Designing a minibinder against a Gcp-like domain

The target is a Gcp-like domain-containing protein from Verrucomicrobiota. Its site is a largely helical, hydrophobic surface bordered by charged side chains.

Target sequence: MSAPQSQSGPAPVLQPLSLDALLDAHQVLLVIDAASVRVQTGLLSRRGGARWETGDAEAGAAIFAGVEKLLARARQRLDDVEAFVFCDGPGSVLGIRTAAVAIRSWNVLRPRPVYSYCSLELVARALARTENARDFAVIADARRDTWHRVAVDASGNISPLQRVPANELGDADAATALVMPDYFRHWSPLPGPAKRVRTVPYVLADLLPPLADAPLFAPASEPDAFLHEEPAYKTWTPQIHRRPAARESDK

Starting binder, 92 residues: MEDLEEFLEELFESGNPEIANDLKEILDEFKEDFETDAEEEEEDGDDDGDDDDDYDDDDYDFDEDELEEYEESIESFEKDFVKFFKSTFKSR

A model of the two together, with the target as the first chain:
């Protein structure tokens, strides 16, 4: 492991899989997307097609209620689910962690494969395919004056997920259209002129079908409730001053 | 809450101690992760002068919606988790 050449490369060999490949390998998939404020759960199979539920409650309640409704309507049980799929971000860290914990808990009862996808890549690929869009970037607020970003260039190449400073979006992407998925929180002002930023619906029922053959899904053998990147830089914080109001004399 | 602890105890006593322990570990980690993230987003409460070479540039002030969402998620997750698992586990 530590010697790079002694491990002829765990080839990053596990190429992302398509939804078609997942449905060929697994008769029933359960999809959980809690990256946006509107939690989406889906039960997908070749025989039963796709069923979706959307919830506005906090993530835990929305996930469990959605899954319960999906299974009841399909007359299936959790044991019939052969693999889990979840969005590992960007998006709501709270929602993403909740989805990961639910999946890990279900896998204590019976281990099943887990796959993950990137929210921004999903949107980027959907727009590139359904609108032939090029020269745009899909973004989500990553706090601290940074944004997560997936770009599609003039040739249709899709970049890796990156976290970039907001000023690089305003300057470097001045001619590039910016896209935001709907119902993703943001705390910073929109980068660049507001008319450059297009909000698109983040609805998996609409985004996934045109992408059935796209390589979106990576194996996630240990789903992590944590998918937030280490900061790209560290900030020195002076700690000469004690914060006010501490009542340390109470103890 | 107490419902979760009671459910885990029933699993342990009914011959499923490894399942009960595994679930407890996962849920304990989940709660710890939320508590850690909440503390990282509130810079004003830490009196350790910790900052130096740590990830002390964490972010950001919670807005009211995030704090409310965090609290609701913890409180309801355990309740809904127990309900869902009892239903699922009984079908075995």
């Amino acid at each position: 492991m530590s010697a790079p050449q002694s491990q002829s490369g765990p080839a990053p060999v596990l190429q992302p899989l398509s939804l078609d490949a997942l449905l060929d390998a697994h008769q029933v998939l359960l999809v959980i997307d809690a990256a946006s404020v509107r939690v989406q759960t889906g039960l997908l199979s070749r025989r039963g097609g796709a069923r979706w539920e959307t919830g506005d409650a906090e993530a835990g309640a929305a996930i469990f209620a959605g899954v319960e409704k999906l299974l009841a309507r399909a007359r299936q049980r959790l044991d019939d689910v052969e693999a889990f799929v979840f969005c590992d971000g960007p998006g709501s860290v709270l929602g993403i962690r909740t989805a990961a914990v639910a999946i890990r808990s279900w896998n204590v009862l019976r281990p099943r494969p887990v796959y993950s996808y990137c929210s921004l890549e999903l949107v980027a690929r959907a727009l590139a395919r359904t609108e032939n869009a090029r020269d745009f970037a899909v973004i989500a607020d990553a706090r601290r004056d940074t944004w997560h970003r997936v770009a599609v260039d003039a040739s249709g190449n899709i970049s890796p997920l990156q976290r970039v400073p907001a000023n690089e979006l305003g300057d470097a992407d001045a001619a590039t259209a910016l896209v935001m998925p709907d119902y993703f929180r943001h705390w910073s002002p929109l980068p660049g002129p507001a008319k450059r930023v297009r909000t698109v619906p983040y609805v998996l029922a609409d985004l996934l079908p045109p992408l059935a053959d796209a390589p979106l899904f990576a194996p996630a053998s240990e789903p992590d409730a944590f998918l937030h990147e280490e900061p790209a830089y560290k900030t020195w914080t002076p700690q000469i001053h004690r914060r006010p109001a501490a009542r340390e004399s109470d103890k | 809450m107490e419902d979760l602890e009671e459910f885990l105890e029933e699993l342990f006593e009914s011959g499923n101690p490894e399942i009960a322990n595994d679930l407890k570990e996962i849920l304990d980690e989940f709660k710890e992760d939320f508590e850690t993230d909440a503390e990282e987003e509130e810079e004003d409460g830490d009196d350790d002068g910790d900052d130096d070479d740590d990830y002390d540039d964490d972010d950001y002030d919670f807005d009211e919606d995030e704090l409310e969402e965090y609290e609701e998620s913890i409180e309801s997750f355990e309740k809904d988790f127990v309900k869902f698992f009892k239903s699922t586990f009984k079908s075995r």

The binder begins with its second and third helices against target F64, L94, V101, W106, V108 and L109, while its acidic residues pair with target arginines. Every structure and outcome here comes from computation, with nothing measured at the bench. Each candidate makes replacements in the parent sequence, the best binder so far, and is compared with it.

Does S91R raise, lower or preserve predicted binding?

Result: It preserves it. Binder S91, late in the third helix, hydrogen-bonds to target R77, and arginine keeps no steady contact. Those bonds appear dispensable. The parent sequence stays.

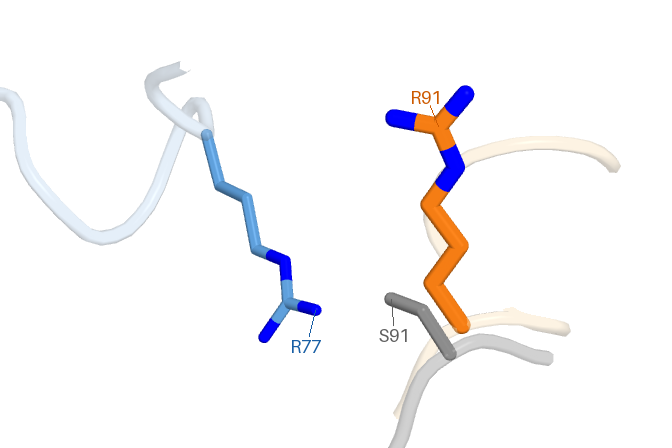
S91R beside target R77, with the old side chain gray, the new one orange and target residues blue. Only one of the repeated predictions is pictured each time, with dashes for its possible hydrogen bonds; the description keeps to bonds found in a majority of the models.

Are E41V, G45N and E66Q together neutral for predicted binding?

Result: Yes, neutral. Binder positions 41 and 45 make no steady contact before or after. In the third helix, uncharged Q66 gives up the salt bridge to target R143 but still rests against target W187. A new bridge from binder D44 to target R144 may compensate. None is kept.

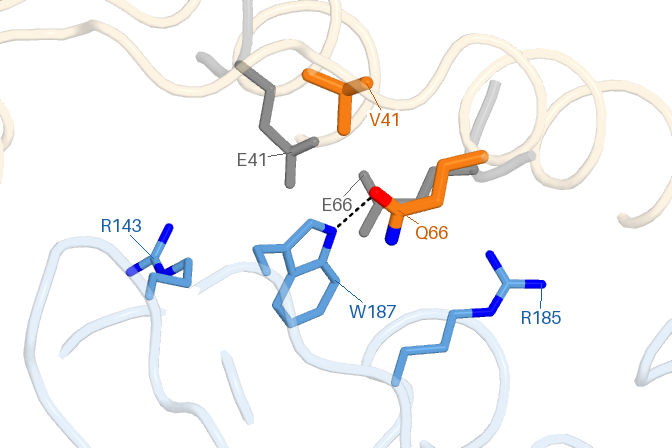
E66Q and E41V, with target R143, R185 and W187.

Is the D47Y candidate modelled as a stronger or weaker binder than the parent sequence?

Result: Neither, about on par. Position 47 lies in the binder's long acidic loop, where neither aspartate nor tyrosine holds on to the target. The replacement is dropped.

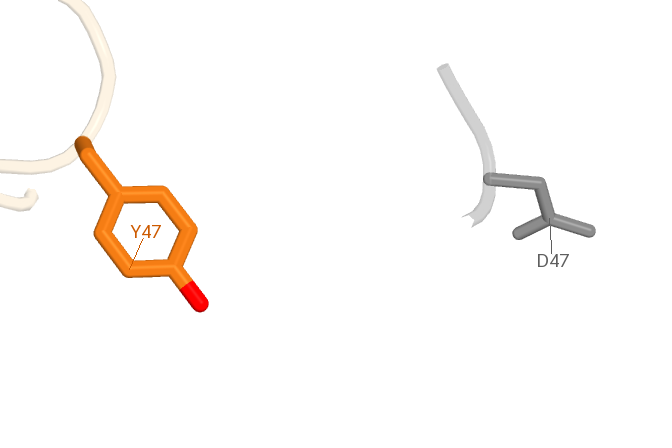
D47Y, with the old binder laid onto the new pose and no target residue close enough to draw.

For computed binding, is D56Q an upgrade or a downgrade?

Result: Neither; a sideways move. This binder loop position also lacks a steady partner, charged or not. The pose shifts and binder R92 loses its salt bridge to target D79, at no evident cost. The parent sequence stands.

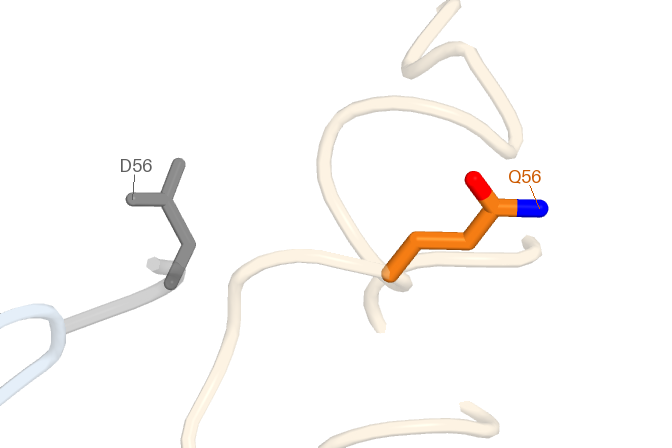
D56Q, with the old binder laid onto the new pose and no target residue near enough to show.

True or false: a candidate with L23R, E29L and E66R is predicted to bind about as well as the parent sequence?

Result: False; it is predicted to bind far worse and is rejected. In the parent sequence, binder L23 lies against target S105 and V108, while binder E29 and E66 pair with target R104 and R143. The candidate has no reliable placement, so its contacts are unknown. Plausibly it suffers from putting charge on a hydrophobic patch, removing a salt bridge and facing arginine with arginine, but the blame cannot be divided.

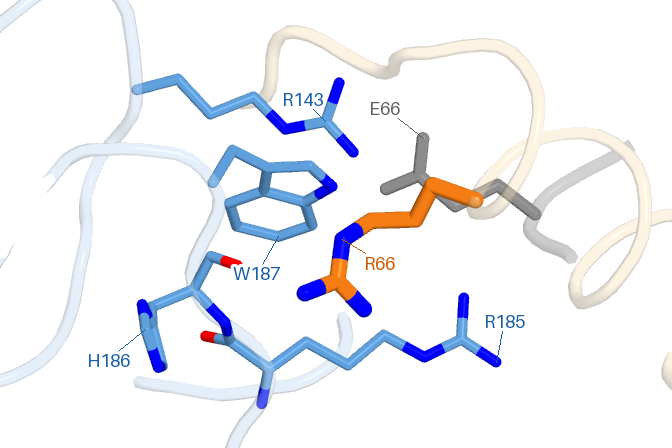
E66R, with the candidate laid onto the earlier design's pose, near target R143, R185, H186 and W187.

Would you expect S91Q to destabilise the complex?

Result: No, predicted stability stays about the same. Like arginine, glutamine loses serine's hydrogen bonds to target R77, again suggesting that they contribute little. Binder S91 remains.

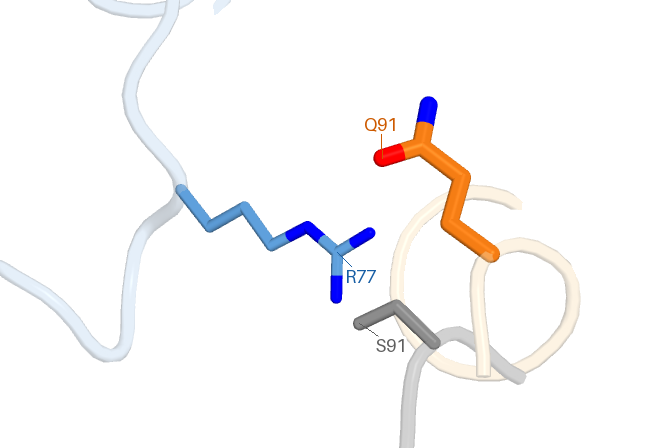
S91Q beside target R77.

Does S73N raise, lower or preserve computed binding?

Result: It raises it. Binder S73, midway along the third helix, hydrogen-bonds to target E58 and touches target L94. Asparagine contacts both and hydrogen-bonds instead to target T98 and the backbone of target A59 and G60. Its longer amide, both donor and acceptor, probably reaches polar groups that serine cannot. This candidate becomes the parent sequence.

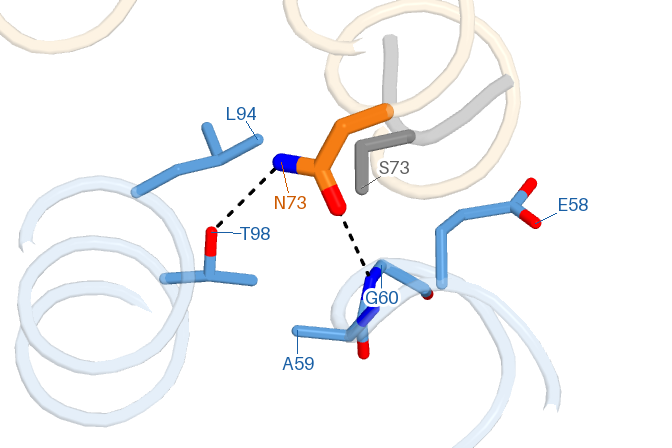
S73N among target E58, A59, G60, L94 and T98.

Is the combination of D53G, F62I and F84L neutral for predicted binding?

Result: No, it is detrimental. Binder positions 53 and 62 have no steady contact either way. Binder F84, in the third helix, spans target F64, V67, E68 and W106, whereas leucine reaches only W106. Losing the broad ring is the likeliest cause, though it is not tested alone. All are discarded.

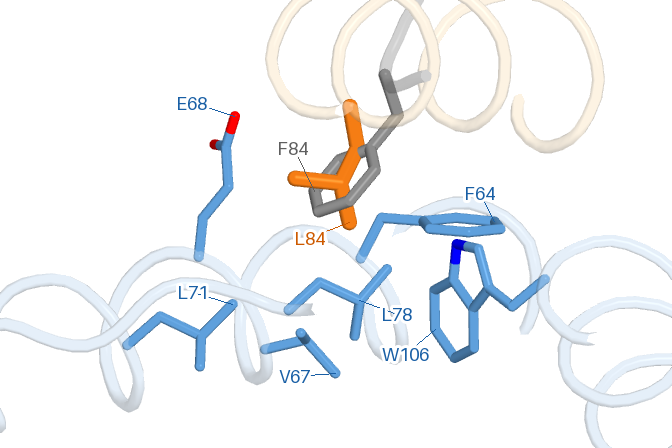
F84L with target F64, V67, E68, L71, L78 and W106.

Is the E71K candidate expected to bind more strongly or more weakly?

Result: Neither, about level with the parent sequence. Binder position 71 is in the third helix but engages no target residue steadily with either charge, which may explain the tolerance. The parent sequence is unchanged.

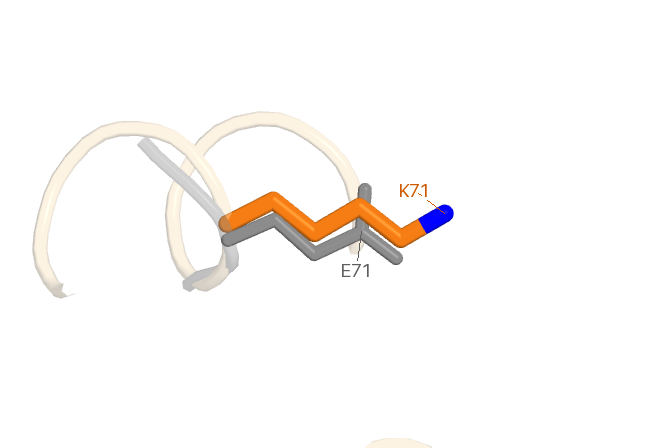
E71K, with no target residue close enough to draw.

Do Y55F, F62H and F77L amount to an upgrade or a downgrade in modelled binding?

Result: A downgrade. Binder F77, in the third helix, nestles among target G60, F64, T98, V101 and A102; leucine retains only F64. Binder loop position 55 stays unengaged, and H62 gains contact with target R143 and W187. As the pose shifts, binder F30 and F34 also lose contacts. An underfilled space at 77 is a reasonable suspect, although the replacements come together. None carries forward.

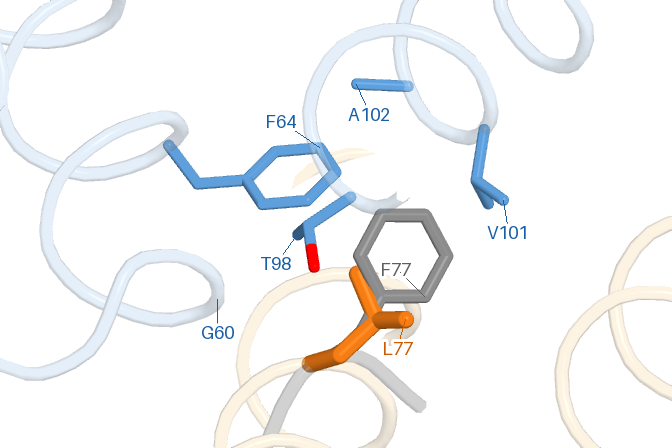
F77L with target G60, F64, T98, V101 and A102.

True or false: the candidate with E71K, E72R and D80S and the parent sequence have about equal predicted binding?

Result: False; the candidate is predicted to bind better. All sit in the binder's third helix. E72 only grazes target E58, whereas R72 forms a salt bridge with it. S80 keeps contact with target F64, lets go of target A61 and removes another negative charge from this area. K71 still has no steady partner and was neutral alone, so a better charge match at 72, 80 or both is the likely explanation. This is the new parent sequence.

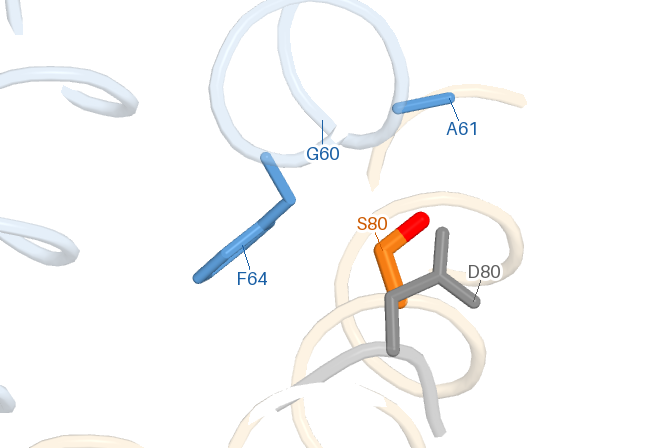
D80S beside target G60, A61 and F64.

Would you expect A38I to destabilise the complex?

Result: No, modelled stability is much the same. Neither side chain at this position in the binder's second helix settles against the target, so the added bulk seems to have nothing to grip. It is not kept.

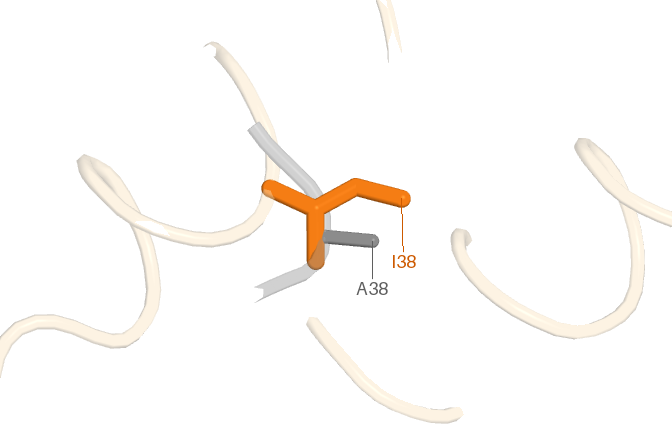
A38I, with no target residue near enough to show.

Do E25K, I26V and E40N raise, lower or preserve predicted binding?

Result: They preserve it. Within the binder's second helix, positions 25 and 40 stay clear of steady contact, and the smaller V26 rests on target R104 as isoleucine does. Binder I19 slips off target V108 without apparent penalty. The parent sequence stays.

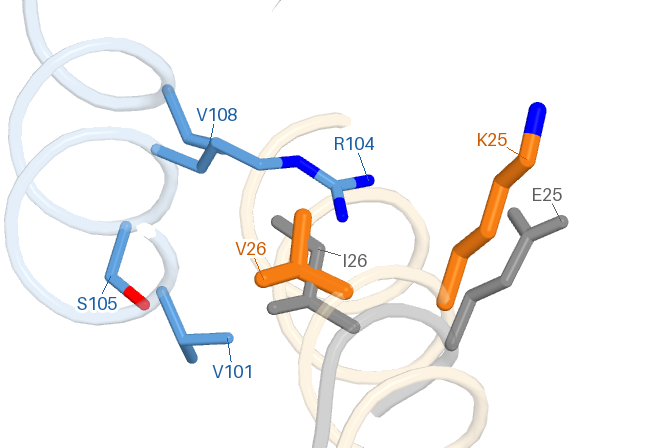
I26V and E25K, with target V101, R104, S105 and V108.

Is F62Q neutral as far as computed binding goes?

Result: Yes, neutral. Binder F62, early in the third helix, merely brushes target R143, and glutamine makes no lasting contact. So marginal a ring appears expendable. The replacement is set aside.

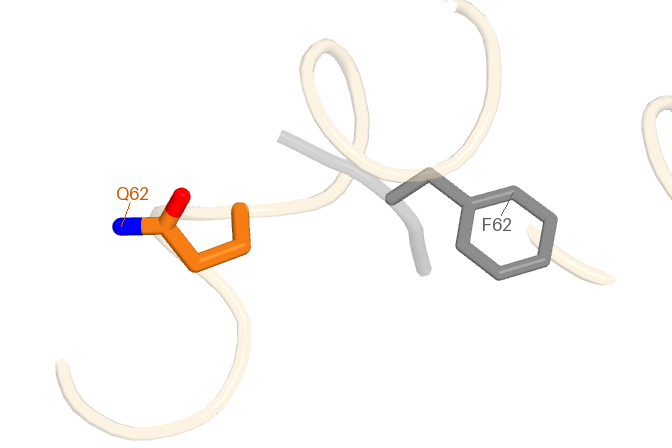
F62Q, with the old binder laid onto the new pose and no target residue close enough to draw.

With F34Y, E42M and D50E, is the candidate predicted to be a stronger or weaker binder?

Result: Neither, about on par. Binder F34, in the second helix, lies against target L94 and R97, while tyrosine only skims L94. Binder positions 42 and 50 remain unengaged. This packing seems less important than its aromatic character might suggest. None is adopted.

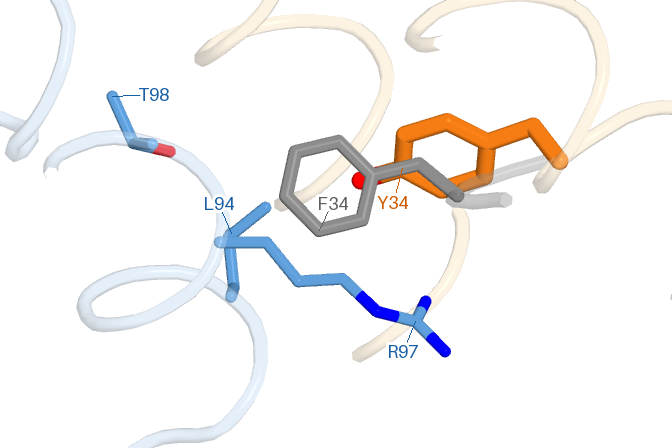
F34Y with target L94, R97 and T98.

For predicted binding, are I26V, G45V and T88V an upgrade or a downgrade?

Result: An upgrade. Binder V26 keeps target R104 and adds target S105, while V45 in the loop finds no steady partner. In the third helix, binder T88 lightly touches target L109, and V88 lightly touches both L109 and target L78. Trading a hydroxyl for a methyl may suit those leucines. Yet I26V also appeared in a neutral candidate, and these small contact changes do not clearly explain the gain. All are kept.

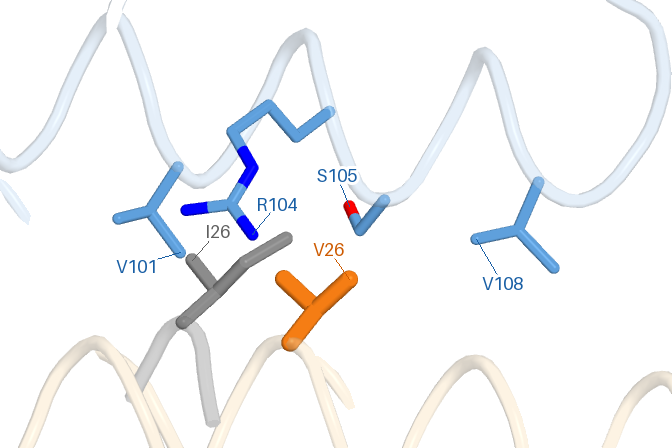
I26V with target V101, R104, S105 and V108.

This last candidate is the best overall, carrying I26V, G45V, E71K, E72R, S73N, D80S and T88V. It has a confidently modelled interface and is predicted to bind far better than the starting design.

Final sequence: MEDLEEFLEELFESGNPEIANDLKEVLDEFKEDFETDAEEEEEDVDDDGDDDDDYDDDDYDFDEDELEEYKRNIESFEKSFVKFFKSVFKSR

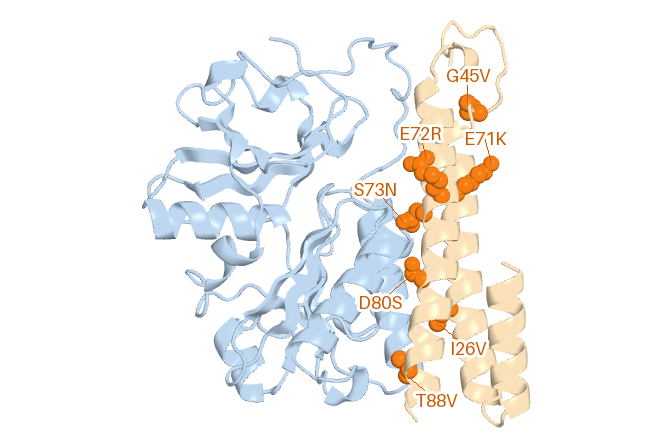
The final complex, with the target pale blue, the binder pale orange and side chains that differ from the start as orange spheres.

What does this target want? The predictions favor a hydrophobic core, with binder F77 over target F64, T98 and V101, and binder F84 against target F64, V67 and W106. Binder L23, F30, F81 and F85 extend that packing, and valine is accommodated at 26 and 88. The clearest single gain is asparagine at binder 73, bonding to target T98 and nearby backbone.

At the rim, the predictions favor binder R72 opposite target E58, together with an uncharged residue at 80. Binder E29, D37, E66 and E69 meet target arginines, though the bridge from 66 can be spared. They disfavor candidates that shrink binder F77 or F84 to leucine, and especially the one combining arginines at 23 and 66 with the loss of E29. These warnings all rest on grouped replacements. Single replacements at binder 38, 47, 56, 62, 71 and 91 make little predicted difference.